# Designing a minibinder against a MarR family regulator

The target is a MarR family winged helix-turn-helix transcriptional regulator from Gryllotalpicola.

Target sequence: MSASIDFFNELVRAEILVYNGVDARMKAEHGVTVGTIEILSLIDSTEHARVDDIVRALDLRVGTASKIIDRYASAGWVERLPNPDDRRSSWIVLTDAGAKVLAEGRPAFEASVRDLVSGLSHSELRTLRTLLVKLAASIEAGQPS

Starting minibinder, 67 residues: SLAEIHQDFMDRLRLAYHKGLSTGDKEEAAKAMKEALEDYKSKVDPGDLIFQQNEDEFFILLDELKQ

Every structure and binding outcome here is a computed prediction, and none comes from an experiment.

## Binder helices 1 and 3

The first candidate makes two changes to the binder, D11N and F59Y. D11, on helix 1, hydrogen-bonds to target N20, while F59, on helix 3, rests against target K67. In this model, the pair appears to leave the binder worse at binding the target. N11 keeps the hydrogen bond, but Y59 only grazes target T64 and R71. The lost packing or the lost charge could be responsible, and the starting design stays.

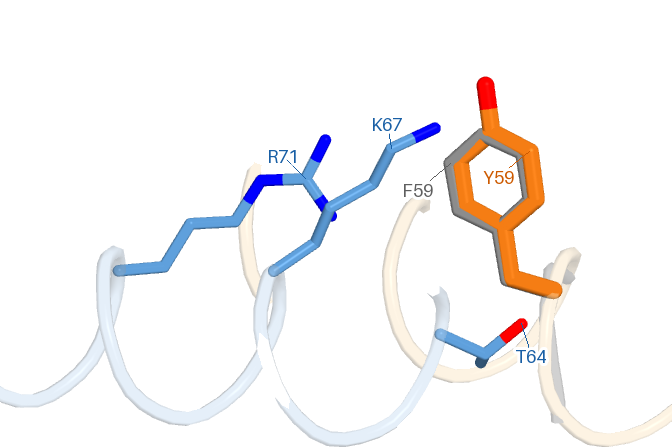
F59Y near target T64, K67 and R71, with the old side chain gray, the new one orange and target residues blue. These views use one predicted model apiece and draw its polar contacts as dashes; a bond that most other predictions lack is treated as absent in the text.

The next candidate is Q7N, on helix 1, where Q7 brushes target N20, A24 and K27. Predicted engagement of the target intensifies greatly, making this the best design so far. N7 packs against A24 and hydrogen-bonds to K27, and binder R14 gains a hydrogen bond to target N20. In this setting, the shorter side chain seems to place its amide better.

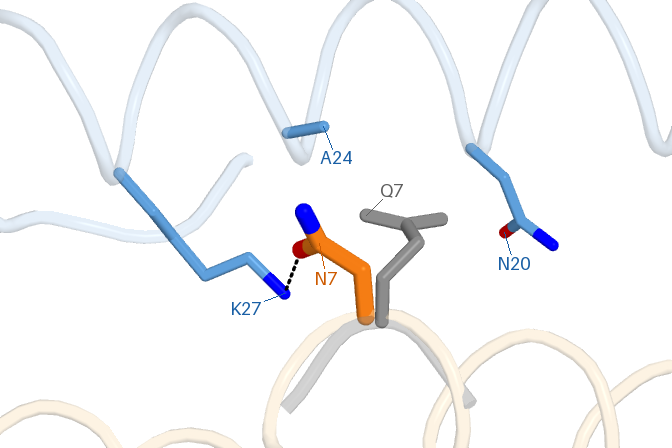
Q7N with target N20, A24 and K27.

F59I and Q67N come together. Binder F59 now only skims target T64 and K67, while the terminal Q67 lies against target D59 and hydrogen-bonds to its backbone. This mutant should bind about as well as the best design so far. I59 packs against T64, and N67 keeps the backbone bond but loses the packing. A small gain may offset a small loss, and neither change is kept.

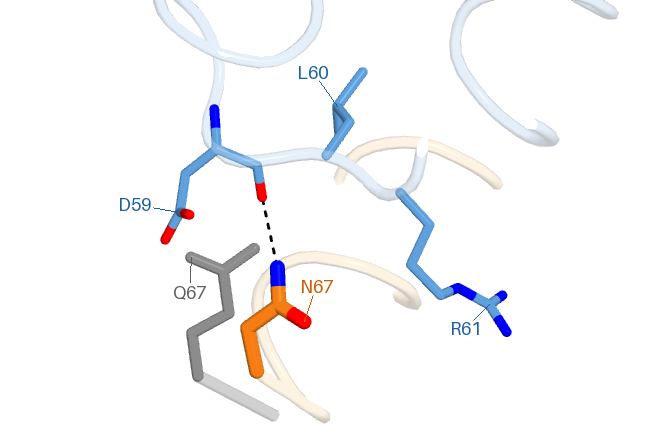
Q67N with target D59, L60 and R61.

I50Q replaces a helix 3 isoleucine that leans on target K27. Given this change, the binder will likely bind far worse, so I50 stays. The model finds no reliable arrangement of the complex, leaving no new contacts to read. A plausible inference is that the hydrocarbon stretch of the lysine suits a nonpolar neighbor better than an amide.

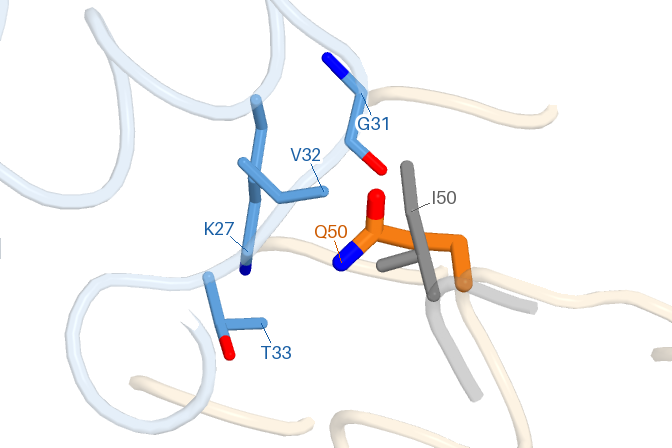
I50Q with target K27, G31, V32 and T33.

The change in the next candidate is S22L, at a helix 1 serine that sits against target F8. The predicted verdict is that it destabilizes binding, and it is dropped. L22 still meets F8, so the contacts do not explain the loss, though leucine may be too bulky here.

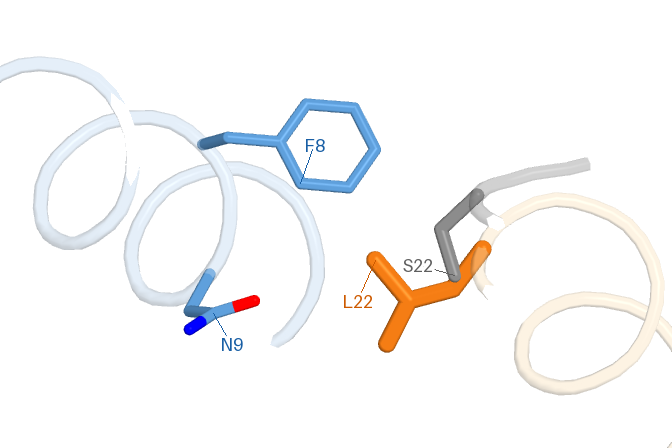
S22L with target F8 and N9.

N7E is paired with Q67R. Binder N7 contacts target A24 and hydrogen-bonds to K27, and binder Q67 holds target D59 through packing and a backbone hydrogen bond. Once both are introduced, the predicted interaction weakens sharply, and neither is kept. The binder can no longer be placed with confidence. Each change turns a neutral amide into a charged group, and either might disturb the local hydrogen bonding.

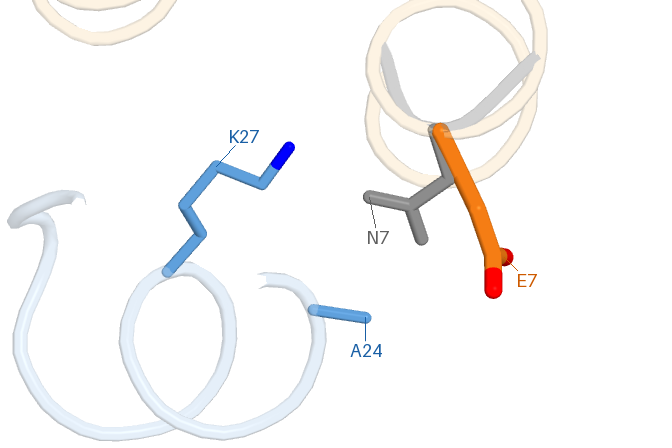
N7E, laid onto the earlier design's pose, with target A24 and K27.

## The margins of the interface

L15Y alters a helix 1 leucine with no lasting contact to the target. In this model, it appears to leave the binder better at binding, and it joins the best design so far. Y15 has no consistent partner either, so the contacts offer no explanation. An indirect effect on how the helix sits is possible.

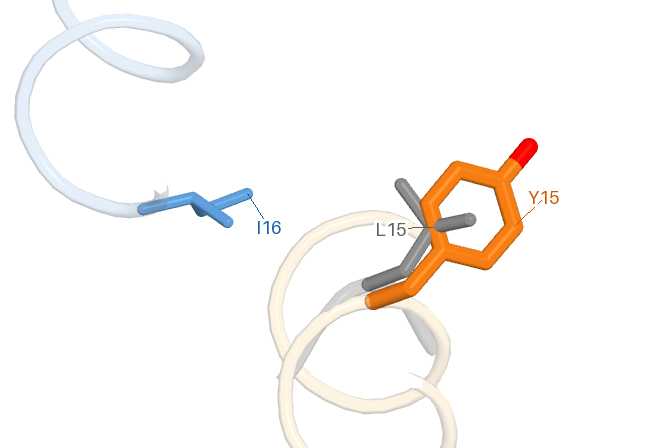
L15Y with target I16.

The next candidate combines H6Q and E64R. Binder H6 lightly touches target K27, and E64, on helix 3, just reaches target L58 and D59. Computed engagement of the target intensifies, and both changes are carried forward. Q6 remains marginal, R64 hydrogen-bonds to the backbone of L58, and binder Q52 gains packing against target R71. Arginine is a long hydrogen-bond donor and may suit the neighborhood of acidic D59 better than glutamate, but its share of the gain is not isolated.

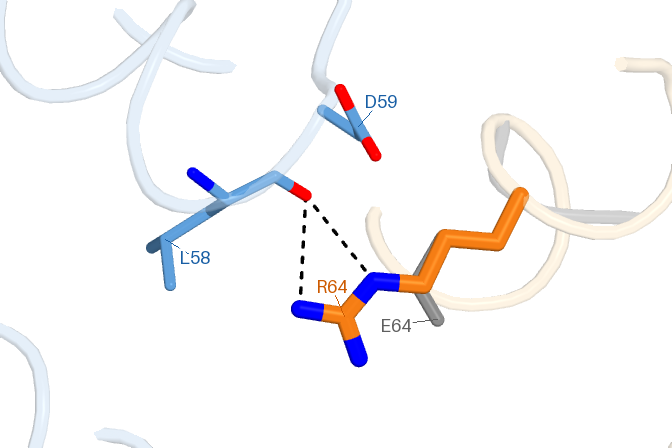
E64R with target L58 and D59.

M10A, on helix 1, comes with N54D, on helix 3. M10 grazes target N20, D23 and K27, and N54 has similarly faint contact with target D23, K27 and T33. This mutant should bind more avidly than the best design so far, and it takes that place. A10 makes a backbone hydrogen bond to N20, and D54 forms a salt bridge with K27, despite lying near the like-charged D23.

The neighbors adjust too. Binder N7 loses its packing with A24 and its bond to K27, while binder R14 trades its hydrogen bond to N20 for packing against target I16. The salt bridge may outweigh the losses, or the smaller alanine may let helix 1 settle closer.

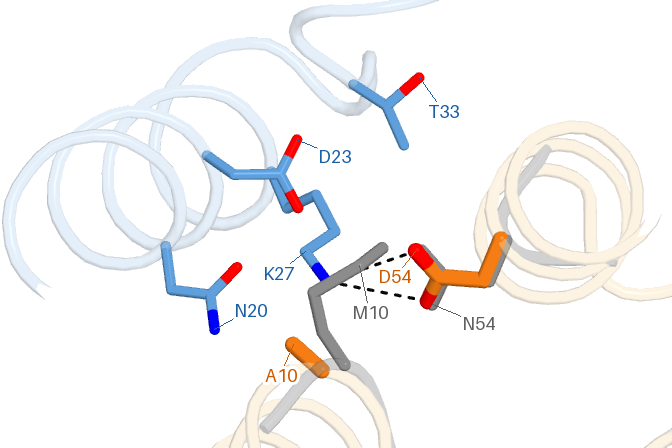
N54D and M10A with target N20, D23, K27 and T33.

## Helix 3 against target I68 and R71

D56W replaces an aspartate that lies against target I68 and R71 and forms a salt bridge with the latter. With tryptophan here, the binder will likely bind far worse, so D56 is retained. W56 packs against target K67, I68 and R71, but the bridge is gone, and a new one between binder D63 and target R61 does not make up for it. The site seems to favor a compact negative group over a broad aromatic surface.

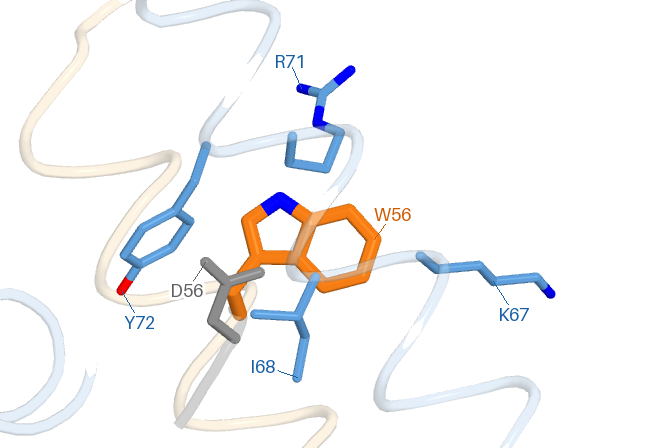
D56W with target K67, I68, R71 and Y72.

The next change is I60V, shortening a side chain that nestles against target L60 and I68. The computed verdict is roughly neutral for binding, and I60 stays. V60 keeps the contact with L60 and loses the one with I68, which suggests that the reach of isoleucine's extra carbon adds little.

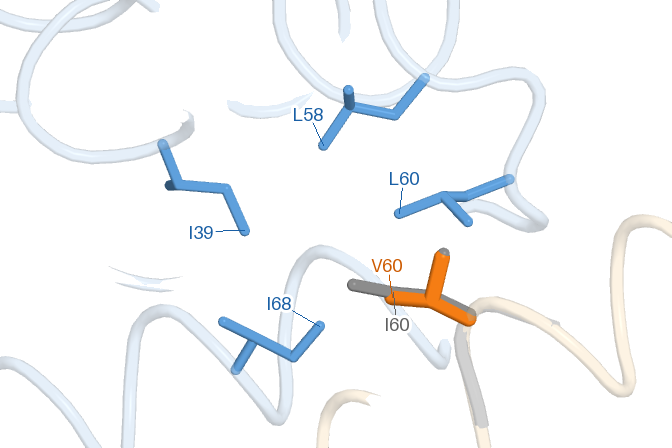
I60V with target I39, L58, L60 and I68.

## Helix 1 against target I16

R14S removes an arginine that forms a salt bridge with target E15 and lies along target I16, Y19 and N20. Once it is introduced, the modelled interaction persists essentially unaltered, and the change is not adopted. S14 packs against I16 and hydrogen-bonds to N20. That bond may compensate, or the salt bridge may be worth little, as is common when water competes for the charges.

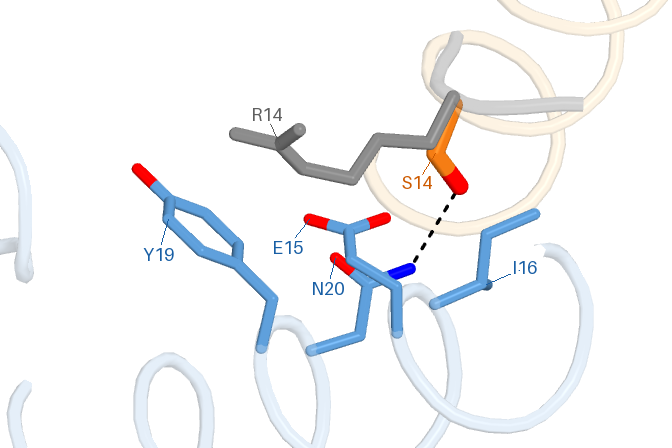
R14S with target E15, I16, Y19 and N20.

Y15F takes the hydroxyl off binder Y15, which by now brushes target I16. In this model, the binder appears no better or worse at binding, and Y15 remains. F15 touches I16 just as lightly, and binder D63 gains a salt bridge with target R61. The earlier advantage over leucine therefore probably lies in the aromatic ring.

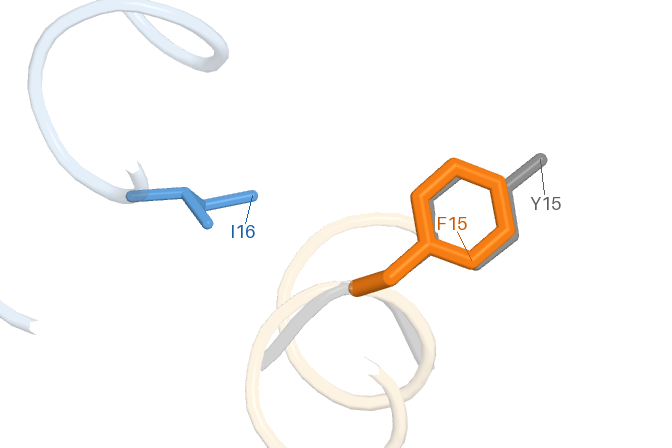
Y15F with target I16.

## Polar contacts around target K27, R61 and R71

Q52D and D54N are made together on helix 3. Q52 rests against target R71, and D54 pairs with target K27 close to target D23. Predicted engagement of the target wanes steeply, and the candidate is set aside. D52 keeps the packing and adds a backbone hydrogen bond to R71, while N54 holds K27 by a hydrogen bond alone. Losing the salt bridge may be costly, as may adding a negative charge near binder E55 and D56. This candidate cannot separate the two.

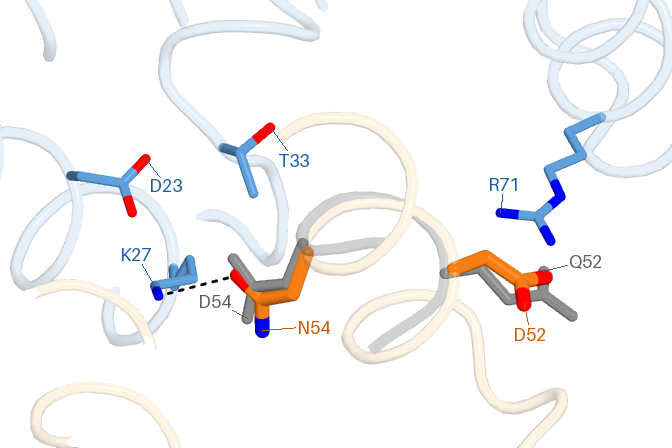
D54N and Q52D with target D23, K27, T33 and R71.

N7Q restores the starting residue at a point when binder N7 only skims target A24. The mutant should bind much as the best design so far does, and N7 is kept. Q7 makes glancing contact with target N20 and A24. The opposite change mattered greatly earlier, but N7 has since lost its bond to target K27, which now pairs with binder D54. A residue's value seems to depend on what its neighbors already supply.

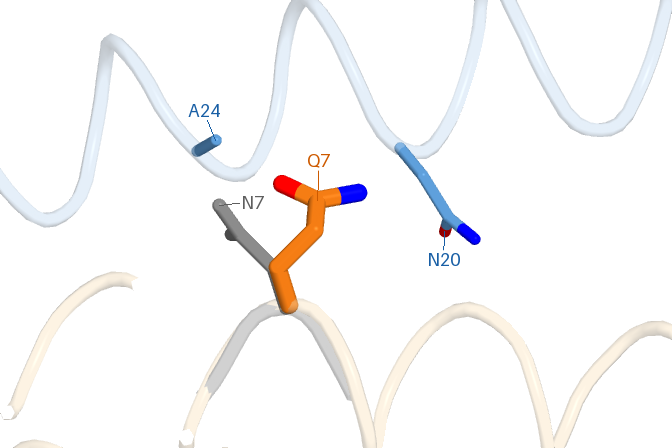
N7Q with target N20 and A24.

Q6H is combined with D63K. Binder Q6 just reaches target K27. D63, on helix 3, fits against target L60, R61 and T64, hydrogen-bonding to T64 and to the backbone of R61. Given these changes, the binder will likely bind far worse, and neither is kept. No dependable model of the complex emerges. Earlier designs accommodate H6, so suspicion falls on K63, whose side chain cannot accept hydrogen bonds and would bring positive charge toward R61, though it is not tested alone.

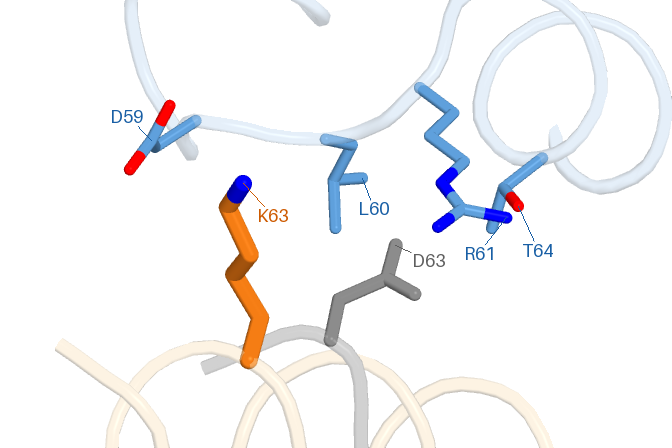
D63K with target D59, L60, R61 and T64.

## The whole interface

The best design overall is the one reached with M10A and N54D, which also carries H6Q, Q7N, L15Y and E64R. It is predicted to bind far better than the starting design, and its interface is modelled with confidence.

Final sequence: SLAEIQNDFADRLRYAYHKGLSTGDKEEAAKAMKEALEDYKSKVDPGDLIFQQDEDEFFILLDRLKQ

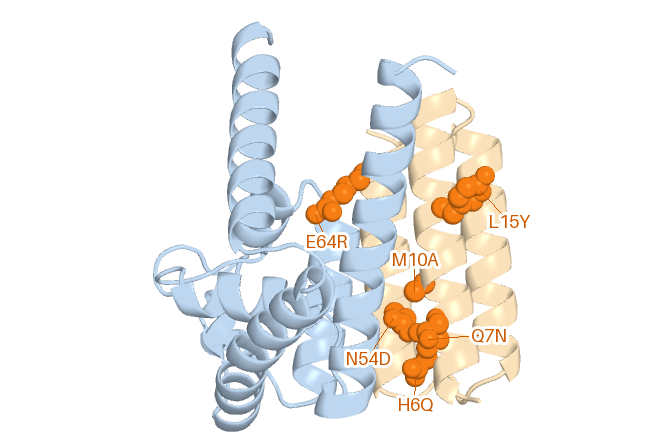
The final complex, with the target pale blue, the binder pale orange and side chains that differ from the start as orange spheres.

On binder helix 3, the predictions favor short acidic side chains facing the target's basic and polar groups: D56 at target R71, D54 at target K27, and D63 at target R61 and T64. The case for D56 is the most direct, since the others change only in pairs. Position 50 favors nonpolar isoleucine over glutamine, and position 60 accepts isoleucine or valine. Binder R64 and Q67 hydrogen-bond to the target backbone. Binder Q53, E55 and E57 also make polar contacts, as does H18 on helix 1, but none of these four is varied.

On helix 1, the predictions favor serine over leucine at 22, an aromatic ring at 15, and Q6 and A10 alongside their partner changes. N7 seems to help when it can bond to target K27, while position 14 tolerates serine despite arginine's extensive contacts.

The changes to avoid, by these predictions, are a bulky aromatic at 56, an amide at 50 and leucine at 22, along with the pairs D11N with F59Y, N7E with Q67R, Q52D with D54N, and Q6H with D63K.